# Side-chain changes in a minibinder against ribosomal RNA small subunit methyltransferase G

The binder covers a surface of helices and loops that mixes nonpolar side chains, small polar groups and positive charges. This surface belongs to ribosomal RNA small subunit methyltransferase G from an Acidobacteriota bacterium.

Target sequence: MLAMSAKDTILRLERLAAQSGLQLNGEQAENLRAYLALLARWNSTVNLTSSVDTDSLLKRLIIEPLIAAKVIPGGELSLLDIGSGNGSPAIPIKLFRPNLHLTMVESKTRKSAFLREALRTLDLQDSTVETARWEDLLLRNDLLESMAFVSVRAVSVDSASLNRLQSFLQYEGKMLLFESSGKTKESRSLSPPLVLMETVQLVESLGSRLVVLQKEKVSR

Starting 65-residue binder: SDDDEEDKERGDYIDNRLLDMLLDGDLDEEELEELLEEARKIKDPKTREKLINTAEKMLAVAAAQ

Every structure here is predicted, and every binding outcome is inferred from those models rather than measured. Each step alters the current lead, the best binder so far. Changes come in groups, so their individual effects remain uncertain.

## Step 1: L to V at position 19, D to E at 24

In the binder's first helix, L19 rests against target S56, L57 and R60, while D24 pairs with target K111. The variant is a poorer predicted binder. V19 no longer reaches S56 and E24 loses the salt bridge, suggesting that side-chain length matters even when chemistry is conserved.

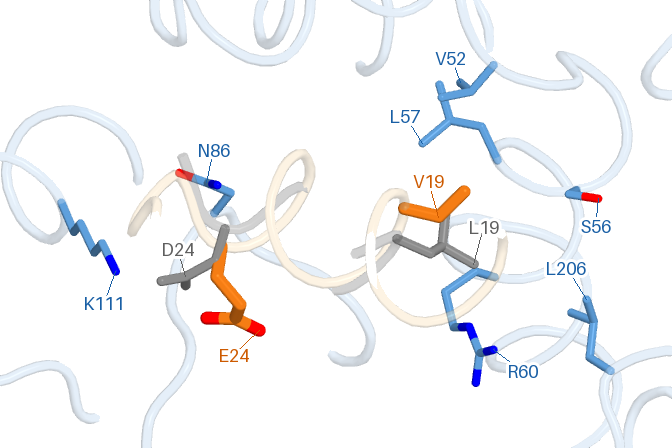
L to V at 19 and D to E at 24 near target S56, R60 and K111, with old side chains gray, new ones orange and target residues blue. These views use one predicted model apiece and draw its polar contacts as dashes; some don't hold up in repeat predictions, and the text doesn't count them.

## Step 2: L to W at position 23, T to L at 54, K to Q at 57, M to F at 58

Binder L23 lies against target L57, R60 and L61. In the third helix, T54 hydrogen-bonds to target S51, K57 grazes it, and M58 grazes target L48. This design scores below the current lead. W23 reaches target S88 and R153, and Q57 and F58 add contacts. These gains may not repay the hydrogen bonds lost from position 23 to target N43 and from 54 to S51.

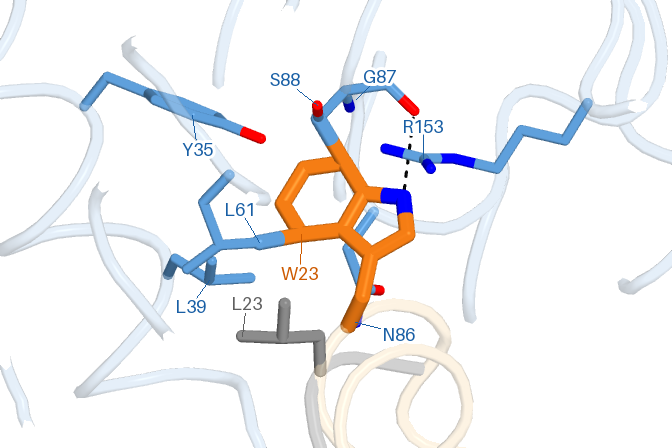
L to W at 23 near target L61, S88 and R153.

## Step 3: R to P at position 17, L to F at 22

In the first helix, R17 skims target V155, and L22 nestles against target T45, L48 and V52. The pair is expected to reduce affinity greatly. The binder shifts, gaining salt bridges but losing backbone hydrogen bonds to target N43. Proline may distort the helix, and phenylalanine may fit poorly.

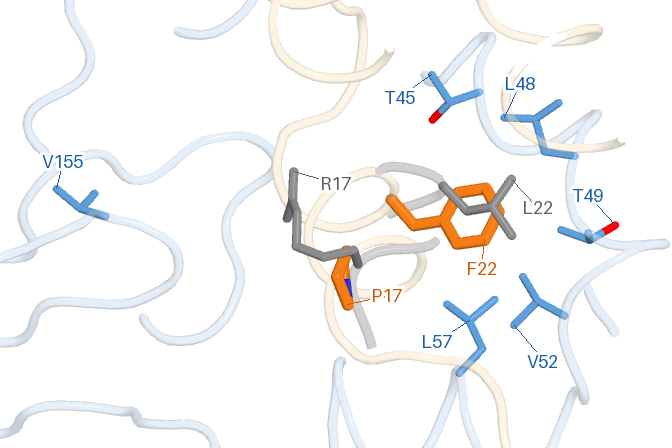
R to P at 17 and L to F at 22 near target V155, T45 and V52.

## Step 4: D to E at position 26, L to K at 27

In the binder's loop, D26 pairs with target K108 and K111, and L27 touches target T45. The variant is predicted to bind more weakly. E26 holds only K111, K27 makes no stable contact, and binder D24 loses its salt bridge. An added lysine may be unwelcome near this positive patch.

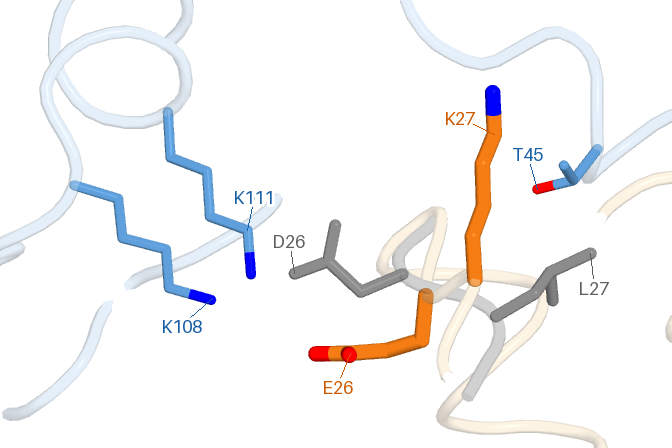
D to E at 26 and L to K at 27 near target T45, K108 and K111.

## Step 5: L to T at position 19, G to H at 25

Binder L19 covers target L57 and its neighbors, while loop residue G25 brushes target N43 and T45. The result scores far below the current lead. It cannot be placed reliably, so contacts offer no explanation.

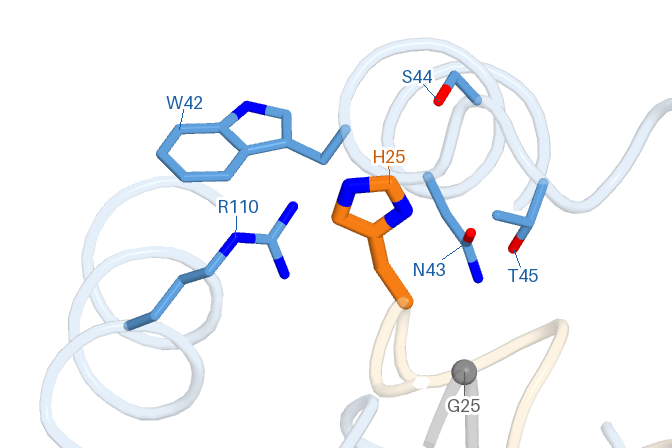
G to H at 25 near target N43 and T45.

## Step 6: N to L at position 16, R to K at 17, D to E at 26, V to L at 61

Binder N16 hydrogen-bonds to target R60 and S181, R17 skims target V155, D26 bridges the two target lysines, and V61 meets target L48. Predicted affinity is essentially unchanged, and the starting design remains the current lead. L16 trades hydrogen bonds for packing against target R60 and S180, possibly an even exchange. K17 settles against V155, E26 keeps both bridges, and L61 still meets L48.

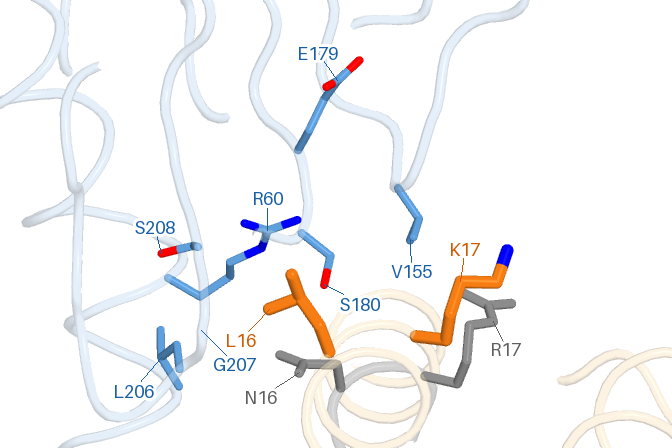
N to L at 16 and R to K at 17 near target R60, V155 and S180.

## Step 7: L to F at position 19, L to Y at 22, T to H at 54, K to L at 57

The two binder leucines cover a patch that includes target V52 and L57, while T54 and K57 adjoin target S51. This variant is expected to be a much weaker binder. No dependable binding arrangement emerges; the aromatic rings may crowd the patch.

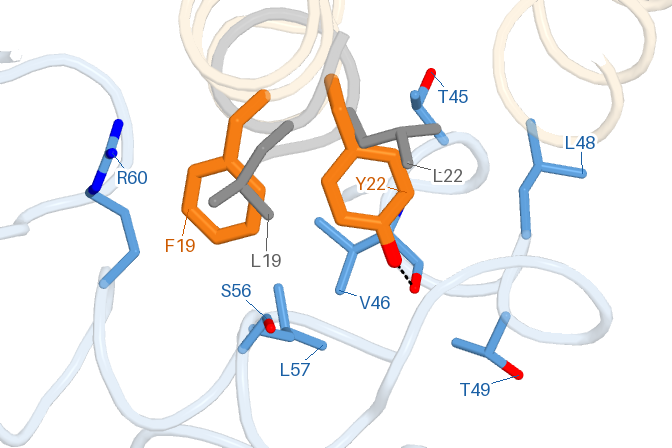
L to F at 19 and L to Y at 22 near target T45, L57 and R60.

## Step 8: E to D at position 9, L to I at 22, E to K at 56, K to E at 57

Binder E9 and E56 lack stable target contacts, L22 meets target T45, L48 and V52, and K57 grazes target S50 and S51. The variant is a better predicted binder and becomes the current lead. I22 exchanges L48 for target V46, and E57 hydrogen-bonds to S51; either could help. D9 only brushes target K183, and K56 stays unengaged.

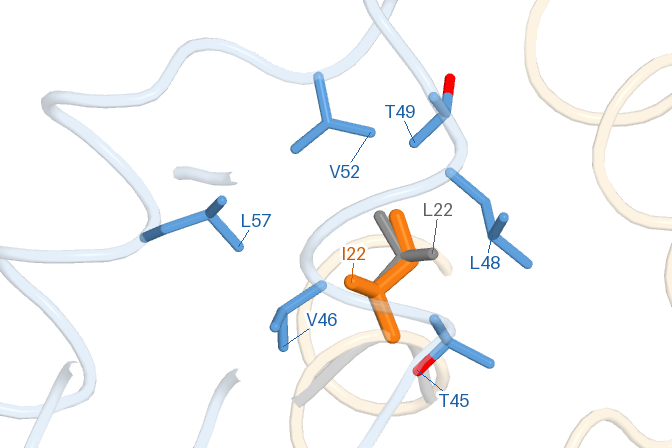
L to I at 22 near target T45, V46 and V52.

## Step 9: D to E at position 12, D to P at 20, D to N at 26, L to V at 27

Binder D20 and D26 pair with target R60 and K111, respectively. D12 grazes target S181, and L27 touches target T45. The design scores far below the current lead, and its placement is uncertain. Removing two paired acids and putting proline in a helix are both plausible causes.

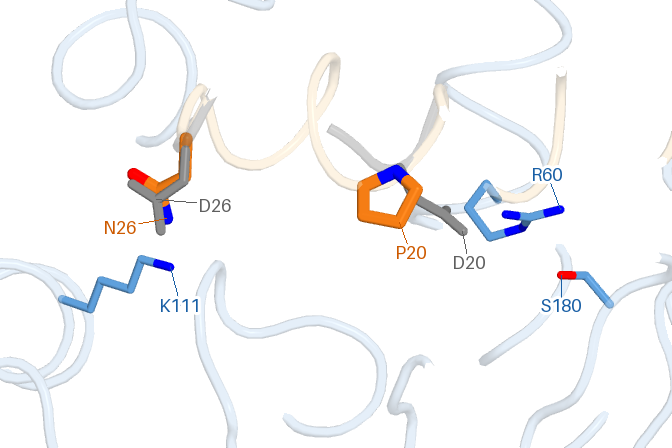
D to P at 20 and D to N at 26, overlaid on the earlier design's pose, near target R60 and K111.

## Step 10: R to V at position 10, L to F at 23

Binder R10 sits near the like charge of target K183, and L23 contacts target L57, R60 and L61. The variant is predicted to bind much more weakly. V10 has no lasting contact, F23 loses L57, and binder N16 loses a bond to the target S181 backbone. As with tryptophan, a ring at 23 may be too bulky.

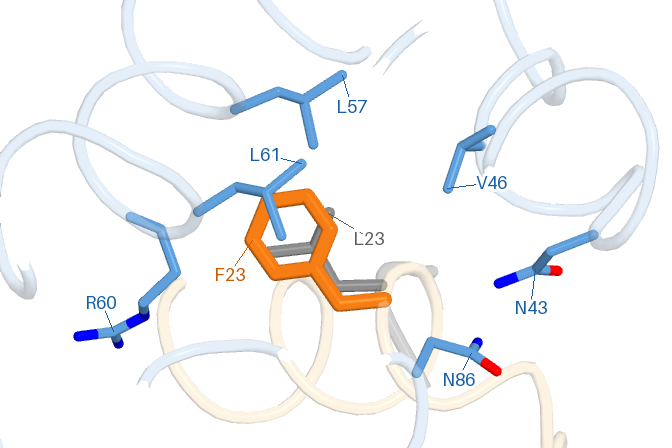
L to F at 23 near target L57, R60 and L61.

## Step 11: D to L at position 9, R to E at 17, L to V at 27, E to D at 57

Binder D9 and R17 make glancing contacts, L27 touches target T45, and E57 hydrogen-bonds to target S51. These changes are expected to reduce affinity sharply. V27 only grazes T45 and D57 loses the S51 bond, perhaps because both are too short. L9 and E17 add no firm contact.

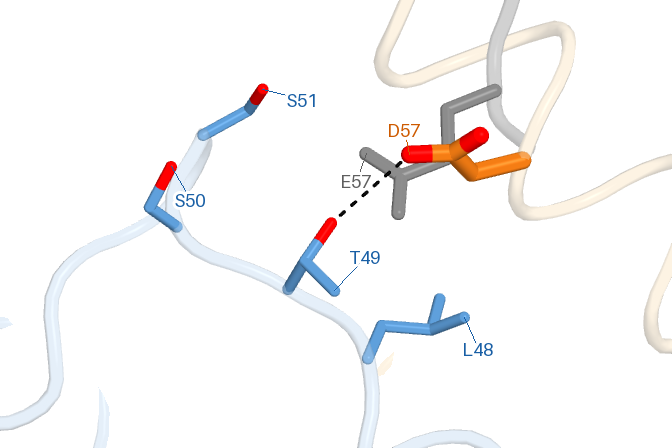
E to D at 57 near target L48 and S51.

## Step 12: R to A at position 10, N to E at 16, D to S at 26, E to M at 57

Binder R10 lies near target K183, and N16 hydrogen-bonds to target R60, S181 and L206. D26 and E57 hold target K111 and S51, respectively. The result is a far poorer predicted binder. It finds no reliable position, possibly because several polar anchors change at once.

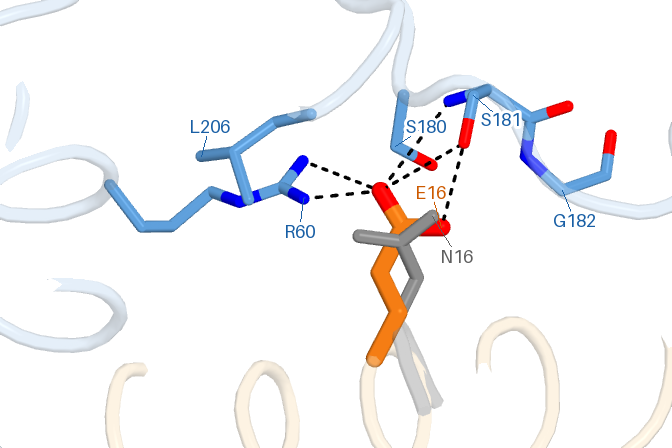
N to E at 16 near target R60, S181 and L206.

## Step 13: D to H at position 12, G to N at 25

Binder D12 lightly touches target S181, as G25 does target N43 and T45. The pair is expected to enhance affinity and is carried forward. H12 lies against target L206 and G207 and bonds to the S205 backbone. N25 hydrogen-bonds to target S44, T45 and, through its backbone, R110. These additions probably outweigh the bonds that binder N16 loses.

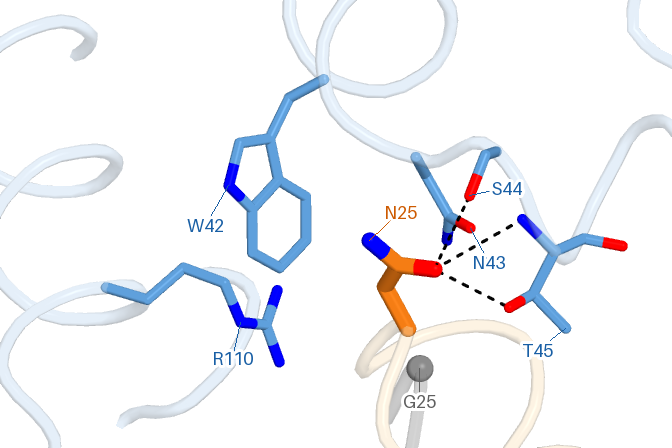
G to N at 25 near target S44, T45 and R110.

## Step 14: D to E at position 15, L to G at 23

Binder D15 has no stable target partner, whereas L23 contacts target L57, R60 and L61. The variant is predicted to bind more tightly and becomes the current lead. E15 merely skims target S56 and L206. G23 gives up the packing, but its backbone bonds to target N86 as well as N43, and binder D24 regains its bridge to target K111. Glycine may let the helix end seat better.

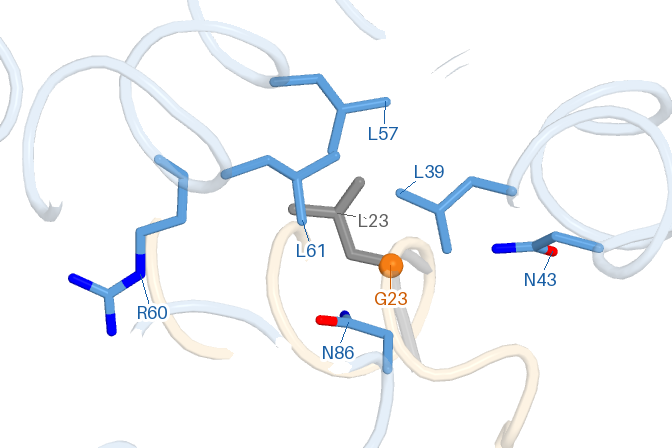
L to G at 23 near target N43, L61 and N86.

## Step 15: E to R at position 6, I to R at 22, D to N at 26, E to W at 57

Binder E6 grazes target K185, I22 covers target T45, V46 and V52, D26 bridges target K108 and K111, and E57 bonds to target S50 and S51. This design scores below the current lead. R22 bonds to T45 but leaves both valines, R6 and N26 lack stable contacts, and W57 loses the serine bonds. Any of these losses could contribute.

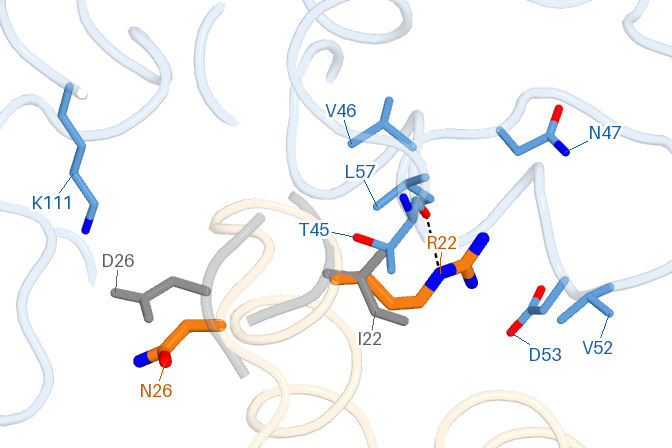
I to R at 22 and D to N at 26 near target V46, V52 and K111.

## The final design and what the predictions favor

The best design combines steps 8, 13 and 14. Its interface is modelled with confidence, and it is expected to be a much stronger binder than the start.

Final sequence: SDDDEEDKDRGHYIENRLLDMIGDNDLDEEELEELLEEARKIKDPKTREKLINTAKEMLAVAAAQ

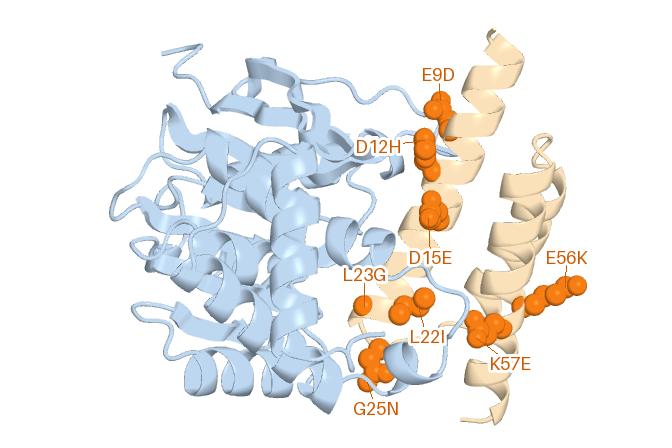
The final complex, with the target pale blue, the binder pale orange and changed side chains as orange spheres.

The predictions favor an interface carried by the binder's first helix and following loop. They prefer aliphatic L19 and I22 against target L57, V46 and V52, and acids at 20, 24 and 26 facing target R60, K108 and K111. Binder G23 and N25 supply hydrogen bonds around target N43, while H12 and N16 engage target L206, and L27 covers target T45. From the third helix, a long acidic side chain at 57 reaches target S50 and S51.

Judging from grouped changes, the predictions disfavor aromatic rings at 22 or 23, replacing leucine at 19 or 27, neutralizing position 26, and proline in the first helix.